Q: What surface does this antibody Fv cover on its target, the bulb-type lectin domain from onion (Allium cepa)?

The target is: RNVLVNNEGLYAGQSLVVEQYTFIMQDDCNLVLYEYSTPIWASNTGVTGKNGCRAVMQADGNFVVYDVKGRAVWASNSRRGNGNYILVLQKDRNVVIYGSDIWSTGTYRK

The starting Fv is: VH: QVQLVQSGAEVKKPGASVKVSCKGSGYTFTDYFVHWVRQAPGQRLEWIGEIYFSNGVKKYNQKFKGRVTLTVDISASTAYMELSSLRSEDTAVYYCARQTLITLMGALDIWGQGTLVTVSS VL: DVVMTQSPLSLPVTPGEPASISCRSSQSLQFGNGITLLNWYLQKPGQSPQLLIYGASNRASGVPDRFSGSGSGTDFTLKISRVEAEDVGVYYCMQGLGYPRTFGQGTKVEIK

A model of the two together, with the target as the first chain:
């Protein structure tokens, strides 16, 4: 699994994986991207000493790490307002949030 | 208690293979790497390779290319290292070690007790 | 390969006195903001290695506060503020950035 959609998230210990890349919400509240066993990016929130954090792909376009009390300890700061967003761990090692549709059947119900 | 328990010592002839097991206990298995490291008599520690326990993604030290195979058995909580085409210079103590995805930034926090592999004719 | 060089290779010490061990890498081990991929291990006689210091400066769980690590980039130091008899063994630095992972030669600390 390498994708999060609106209101999906990673609880502590959960990850997205593609090939040698792992994007994990660690138990120490650090959000880390690994290539094999090497950490290559981190939110650097592990110094808070908080367990039980969760990372959430929100319907407003923001990707946020929350502690157990619901306080934000890190954010991507990508808020754009309510819409459909997808966070992808890609085979090029990048983690990207997309929000633009390119094509639709136009069949949405009003 | 968190621990890694390895299989017992082995004596092998040149050209044979050895398979060392490393069983984890005392914790719920989550995503982590198992590393294999050996130490020949009087020598420094030498990294052999690593394997991601949950999906089997692995990387080998190029020195051992073609001779080492790392595998996992998730249901048995066990990792394996197999070294083939053994030579006398492969005589060493073989360790497994855990890299947990907690604050330790790539550190090997739990080590097995070691498995002596002796290669002699 | 990233070459790890330790100094000294042998370190006889008097109990109660400080000890200092140097580790130098052939490449920077600093990665990203606040990530330093340098770890220290102690191998006591007849035992497996045990983690002492991770991320250059952080003590592992259960490690006494007489142990401290410092350094950045390519130069790292492990210090023992007052050596005790239980601290004898071989100390290794390890880099976690490059493949293969590599260790220093080891520094043998012994009571004189």

A: It covers a patch of strands and adjoining loops. Numbering is sequential along each chain; antibody residues carry VH or VL, and all others belong to the lectin. CDR-H3 lies against I24, Q26, D27, D28 and Y34, while CDR-L1 covers P39 and I40. Between them, both chains gather around Y36 and S37. Structures and outcomes alike are computed rather than measured, with each binding change reflecting how a structure prediction model rates that variant's interface.

Q: What does VH E50L do to the starting baseline?

A: VH E50, in CDR-H2, hydrogen bonds to the side chain and backbone of S37. The mutation is computed to be unfavorable, and no reliable pose emerges. Leucine's side chain cannot accept hydrogen bonds, which probably explains the loss.

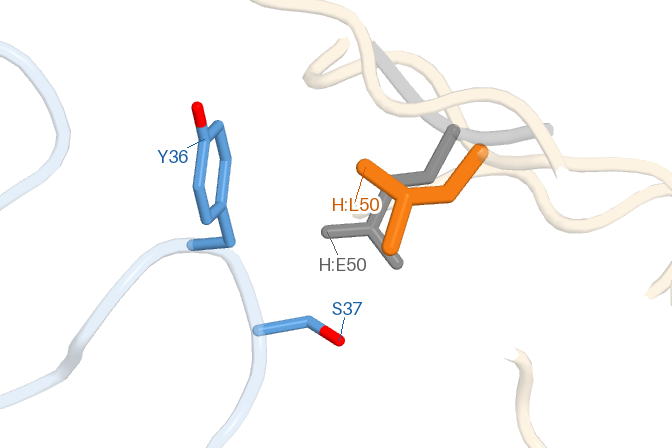
VH E50L beside target Y36 and S37, with the old side chain gray, the new one orange and target residues blue. Throughout, dashed lines are the polar contacts of just the one model drawn; the text counts only contacts that most of the models share.

Q: How about VL I35M/Y99V/R101Q?

A: VL I35 grazes P39 and A42. In CDR-L3, VL Y99 rests on Y36 and hydrogen bonds to S37, and VL R101 bonds to S37 and T38. This design is computed to be unfavorable. Its placement is uncertain, though weaker bonding around S37 is a plausible cause.

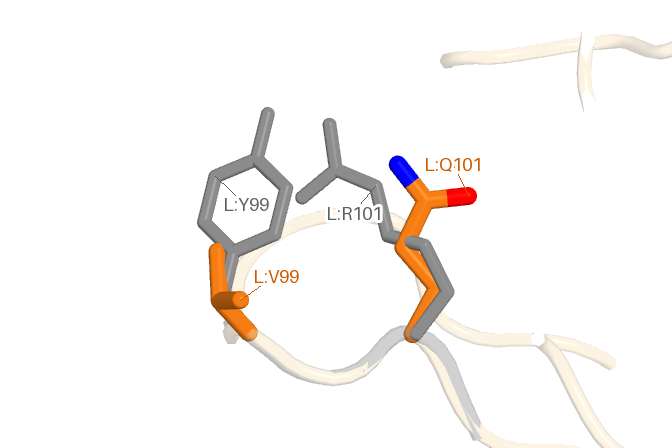
VL Y99V/R101Q, with the old binder overlaid on the new pose.

Q: And VH D31M/F33S with VL R101E?

A: In CDR-H1, VH D31 brushes G13 and VH F33 lies against Y36 and S37; VL R101 bonds to S37 and T38. The combination is computed to be unfavorable, without a dependable pose. Removing the ring or reversing the arginine's charge could each disturb the hold on S37.

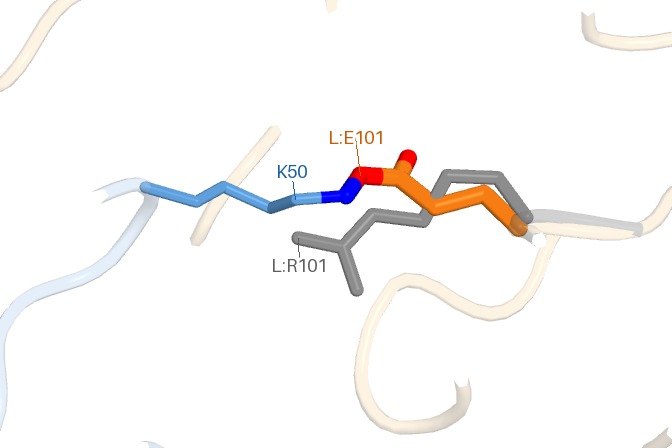
VL R101E near target K50, with the old binder overlaid on the new pose.

Q: What happens with VL F31I?

A: VL F31, in CDR-L1, covers P39 and I40. The mutation is computed to be favorable and enters the baseline. Isoleucine keeps the nonpolar contact with I40, the pose shifts, and VH I102 leaves D27. These contacts do not readily explain the gain.

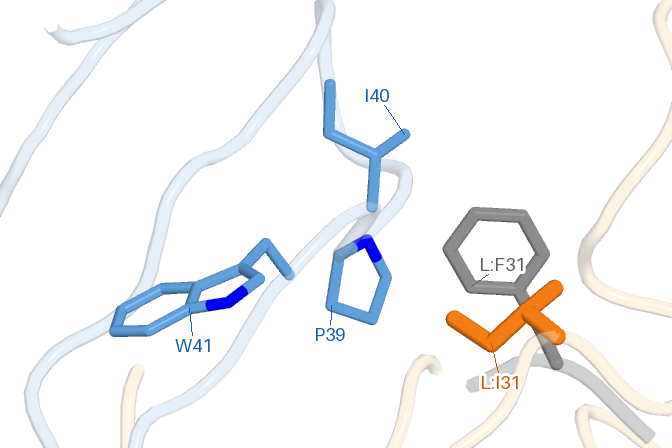
VL F31I beside target P39, I40 and W41.

Q: From that baseline, what about VH Y52S?

A: VH Y52, in CDR-H2, leans on T22. The change is computed to be about neutral and is not kept. Serine makes no lasting contact, but in a shifted pose VH N55 bonds to T22, the VH L101 backbone bonds to Y34, and VH M105 meets P39, perhaps compensating.

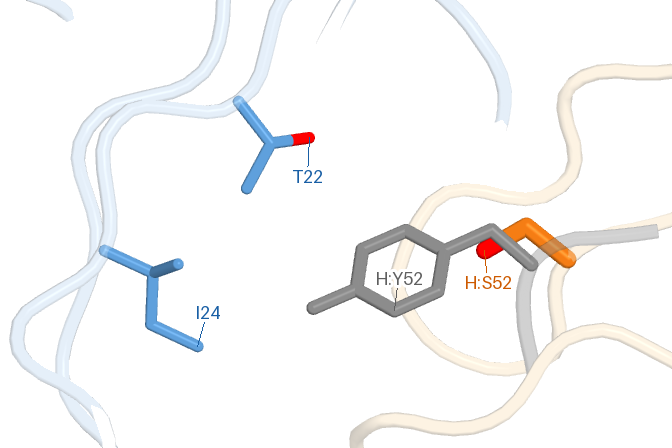
VH Y52S beside target T22 and I24.

Q: How does VH S54N/Q99L/G106T with VL T36S fare?

A: Of these, only VH Q99, in CDR-H3, has steady contacts, hydrogen bonding to S37. The design is computed to be probably unfavorable. The pose shifts: leucine rests against S37, VH T106 skims S37 through P39, and VH H35 gains a bond to S37. Such new contacts may not repay the loss of glutamine's bonds.

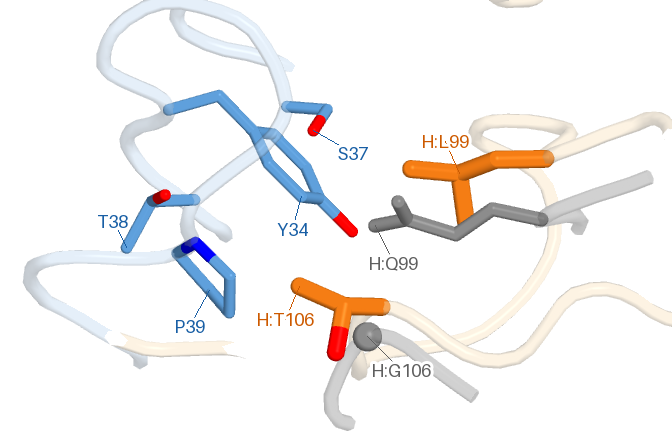
VH Q99L/G106T beside target Y34, S37, T38 and P39.

Q: What about VL Y99I alone?

A: The tyrosine touches Y36 and bonds to S37. Its replacement is computed to be roughly neutral, so the baseline stands. Isoleucine holds no steady contact, suggesting that this tyrosine is dispensable despite its interactions.

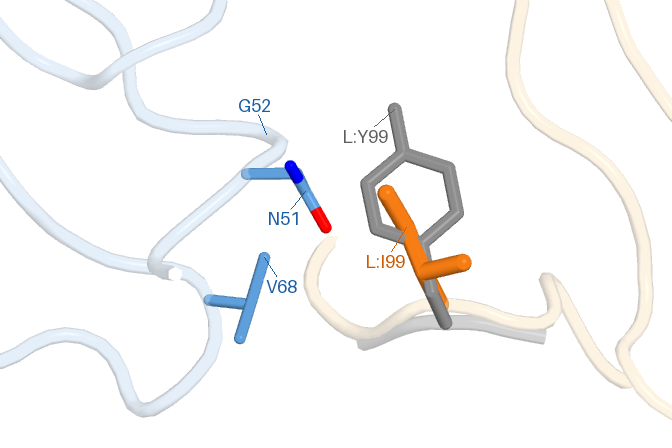
VL Y99I near target N51, G52 and V68, with the old binder overlaid on the new pose.

Q: And VH F33Q/I102K/T103Y with VL L97Q?

A: VH F33 contacts Y34, Y36 and S37; VH I102 and the VH T103 backbone engage D28; VL L97 grazes T38. Together the mutations are computed to be unfavorable. No trustworthy pose results, so the lost phenylalanine is only a suspect.

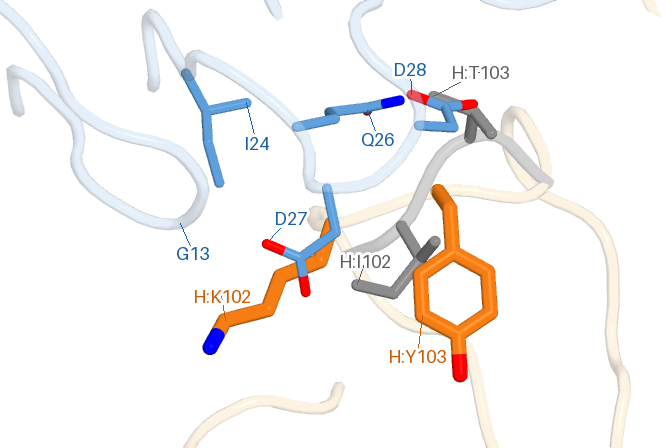
VH I102K/T103Y near target G13, I24, Q26, D27 and D28, with the old binder overlaid on the new pose.

Q: What comes of VH V57Y/L101Y with VL I31F/N33L?

A: VH V57 sits against Q20 and Y36, VH L101 against Y34, and VL I31 against I40, while the VL N33 backbone bonds to N44. This set is computed to be strongly unfavorable. The bulky tyrosines might crowd the interface, but the pose is too uncertain to tell.

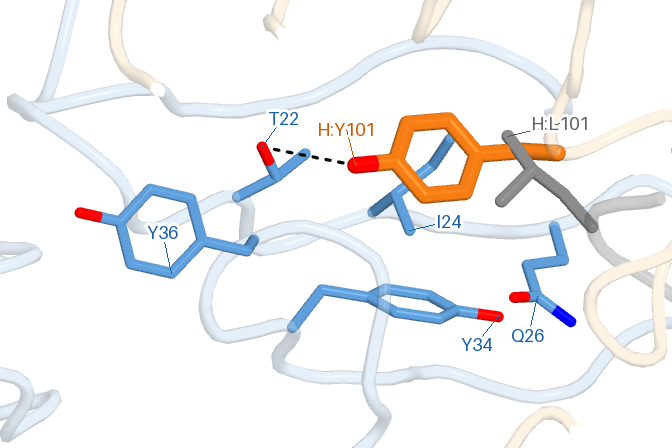
VH L101Y beside target T22, I24, Q26, Y34 and Y36.

Q: And VH V57Q/K58V with VL L97N/R101H?

A: VH V57 contacts Q20 and Y36, VH K58 brushes Y36, VL L97 brushes T38, and VL R101 bonds to S37 and T38. The result is computed to be strongly unfavorable, with no convincing placement. Histidine may be too short to replace arginine's bonds, though its effect is not isolated.

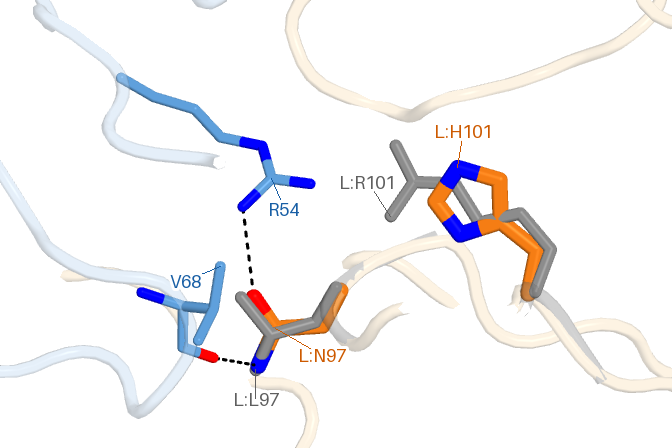
VL L97N/R101H near target R54 and V68, with the old binder overlaid on the new pose.

Q: What about VH Y52L/S54N/L104M with VL Y99N?

A: VH Y52 touches T22, VL Y99 engages Y36 and S37, and the other two lack steady contacts. The design is computed to be favorable, and all four mutations join the baseline. VH L52 only skims T22 and VL N99 lets go. In the shifted pose, however, the VH M104 backbone bonds to Q26, D28 and Y34, VH I102 pairs backbones with D27, and VH M105 reaches V32. Better seating of CDR-H3 seems likely, although no single mutation can take the credit.

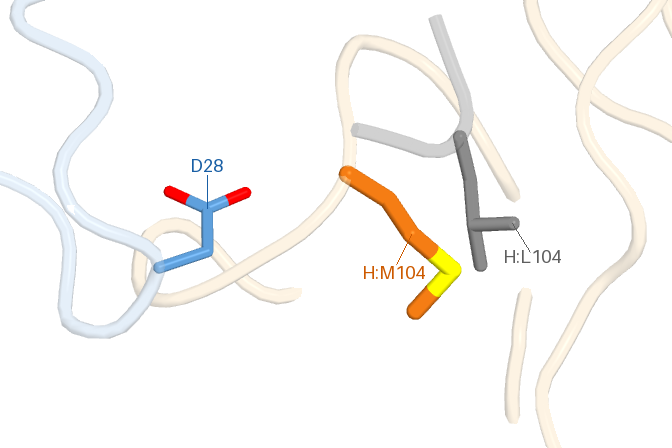
VH L104M beside target D28.

Q: How does VH Q99R/T103D with VL N33K compare?

A: VH Q99 bonds to the S37 backbone, VH T103 rests on D28, and VL N33 bonds to A42 and N44. These changes are computed to be strongly unfavorable. VH R99 and the VH D103 backbone bond to Y34 instead, VL K33 keeps only N44, and VH I102 loses D27. Aspartate near the acidic D27 and D28, or arginine's length, may displace the loop.

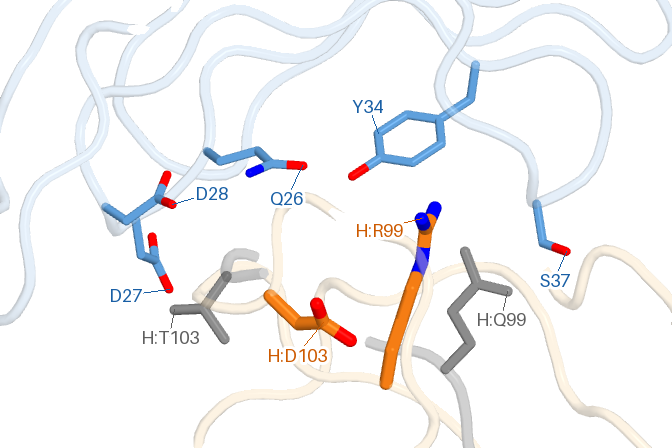
VH Q99R/T103D beside target Q26, D27, D28, Y34 and S37.

Q: What does VL G32Y/N33I/L37E do?

A: In CDR-L1, VL G32 grazes I40, VL N33 bonds to A42 and N44, and VL L37 covers P39. The outcome is computed to be about neutral, and nothing carries forward. Yet the pose is different: VL Y32 meets N7, Q58 and A59, and VL E37 bonds to Y11 and forms a salt bridge with R54. Similar outcomes can conceal different interfaces.

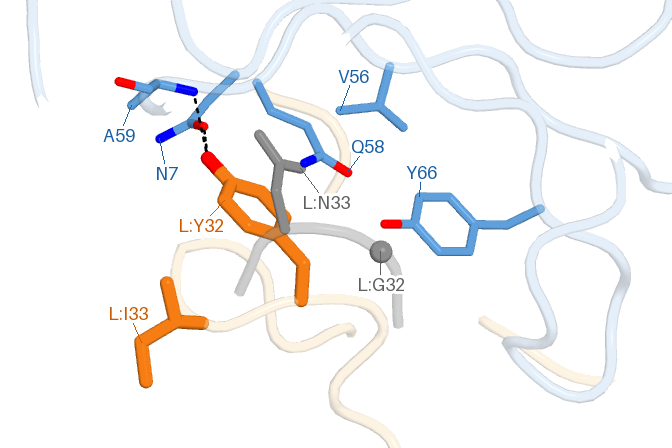
VL G32Y/N33I near target N7, V56, Q58, A59 and Y66, with the old binder overlaid on the new pose.

Q: And VH I102F?

A: VH I102 lies against D27, their backbones hydrogen bonded. The swap is computed to be essentially neutral and is not retained. Phenylalanine keeps those contacts and adds G13 and I24, so extra nonpolar contact here apparently offers little.

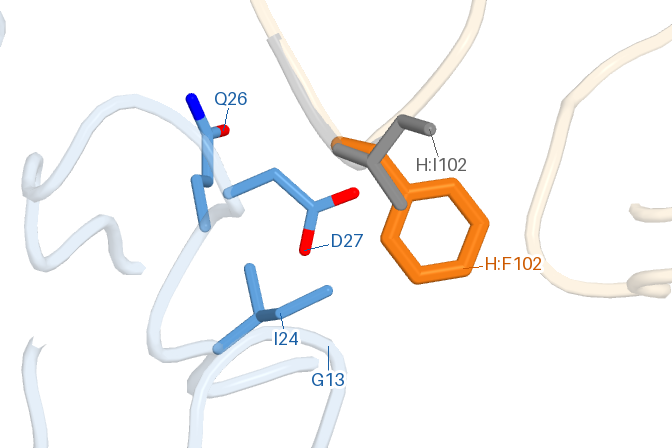
VH I102F beside target G13, I24, Q26 and D27.

Q: What about VH K59M/M104W with VL I35W?

A: VH K59 touches Y36, the VH M104 backbone bonds to Q26, D28 and Y34, and VL I35 spans P39 through W41. This design is computed to be unfavorable, with some doubt. VH M59 keeps Y36, while both tryptophans settle on P39 and A42. Their bulk may drive the accompanying shift, which costs CDR-H3 backbone bonds and puts VH D31 near the like-charged D27.

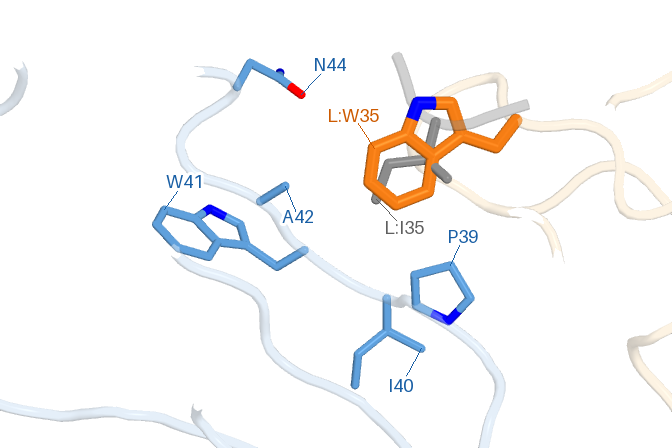
VL I35W beside target P39, I40, W41, A42 and N44.

Q: How about VH L101Y/I102Y with VL N33W/L97H?

A: VH L101 contacts Y34, VH I102 holds D27, VL N33 bonds to A42 and N44, and VL L97 skims T38. The four together are computed to be unfavorable. The tyrosines reach I24 and make new hydrogen bonds, and VL W33 covers I40 through A42. But VH M104 loses Q26 and D28, and VH M105 loses V32, suggesting that the rings unseat CDR-H3.

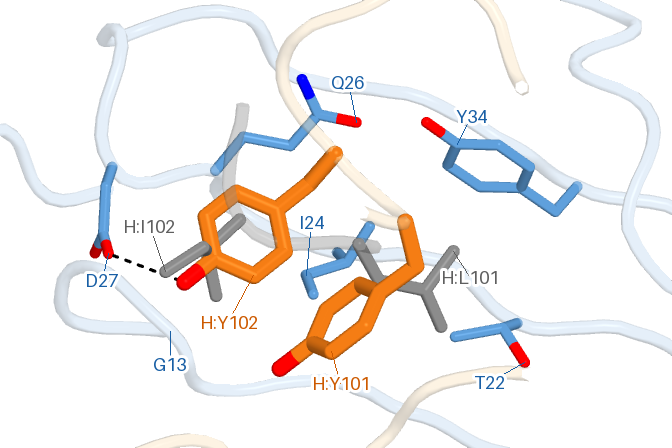
VH L101Y/I102Y beside target G13, T22, I24, Q26, D27 and Y34.

Q: What does the reversion VL I31F do alone?

A: VL I31 rests on I40. Reverting is computed to be about neutral, so isoleucine stays. Phenylalanine also touches I40; VH M104 loses its bonds to Q26 and D28, while VH T103 gains one to D28 and VH D31 one to S15. Isoleucine's earlier advantage seems to depend on the surrounding sequence.

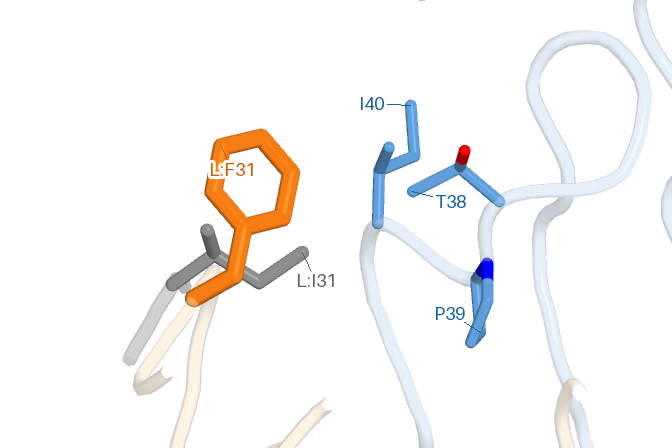
VL I31F beside target T38, P39 and I40.

Q: And VH H35L/I102R/T103Y?

A: VH H35 brushes S37, VH I102 holds D27, and VH T103 touches D28. This trio is computed to be favorable and becomes the baseline. VH R102 keeps the backbone pairing, reaches G13 and forms a salt bridge with D27. VH Y103 lies on D28, VH L35 has no steady contact, and VL R101 loses T38. Complementing the acidic loop is a plausible reason, though arginine's contribution is not isolated.

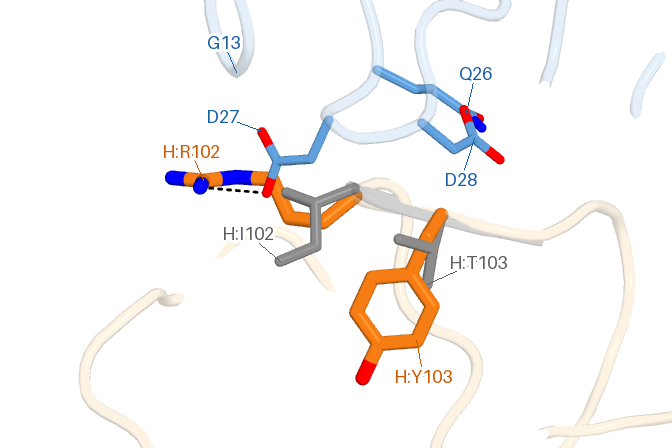
VH I102R/T103Y beside target G13, Q26, D27 and D28.

Q: What happens with VH F33L/E50L and VL L97N?

A: VH F33 presses against Y36 and S37, VH E50 bonds to S37, and VL L97 grazes T38. The design is computed to be strongly unfavorable. VH L33 retains only S37, VH L50 hardly reaches it, and VL N97 makes no lasting contact. Losing glutamate's bonds probably contributes, consistent with VH E50L alone.

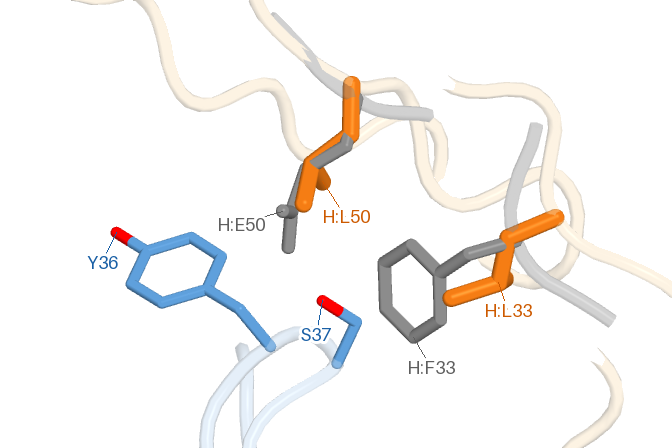
VH F33L/E50L beside target Y36 and S37.

Q: Which design is best overall?

A: The one carrying VH H35L/Y52L/S54N/I102R/T103Y/L104M and VL F31I/Y99N. It is computed to be strongly favorable relative to the start, with moderate confidence in its predicted interface.

Its sequence is: VH: QVQLVQSGAEVKKPGASVKVSCKGSGYTFTDYFVLWVRQAPGQRLEWIGEILFNNGVKKYNQKFKGRVTLTVDISASTAYMELSSLRSEDTAVYYCARQTLRYMMGALDIWGQGTLVTVSS VL: DVVMTQSPLSLPVTPGEPASISCRSSQSLQIGNGITLLNWYLQKPGQSPQLLIYGASNRASGVPDRFSGSGSGTDFTLKISRVEAEDVGVYYCMQGLGNPRTFGQGTKVEIK

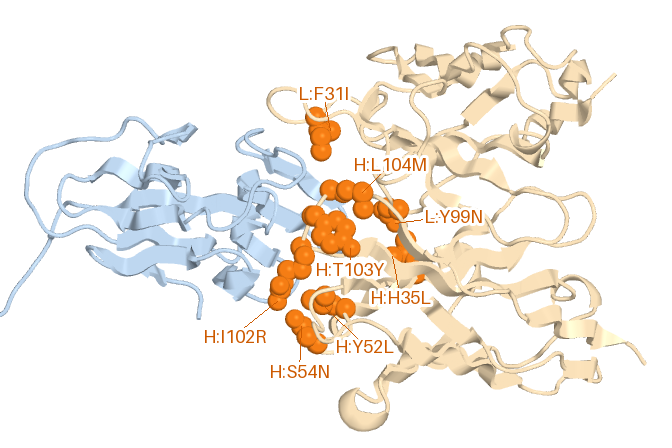
The whole final complex, with the target pale blue, the binder pale orange and side chains that differ from the start as orange spheres.

Q: What does this target want from a binder?

A: The predictions favor polar partners around S37: glutamate at VH 50, glutamine at VH 99 and arginine at VL 101, with VH F33, VH V57 and VH K59 against neighboring Y36. The evidence is cleanest for VH E50, since the others change only in combinations.

Along Q26, D27, D28 and Y34, they favor a CDR-H3 that offers backbone hydrogen bonds, with arginine at VH 102 facing D27, tyrosine at VH 103 and methionine at VH 104. Moderate-sized nonpolar side chains suit the remaining surface: VH L101 on Y34, VH M105 on V32, and VL I31, VL I35 and VL L37 along P39 through A42. VH 52 and VL 99 tolerate losing their tyrosines.

The predictions disfavor designs that replace the three polar partners of S37, bring negative charge toward D27 and D28, or load several large rings across CDR-H3 and CDR-L1 together. Added contacts alone do not ensure better predicted binding.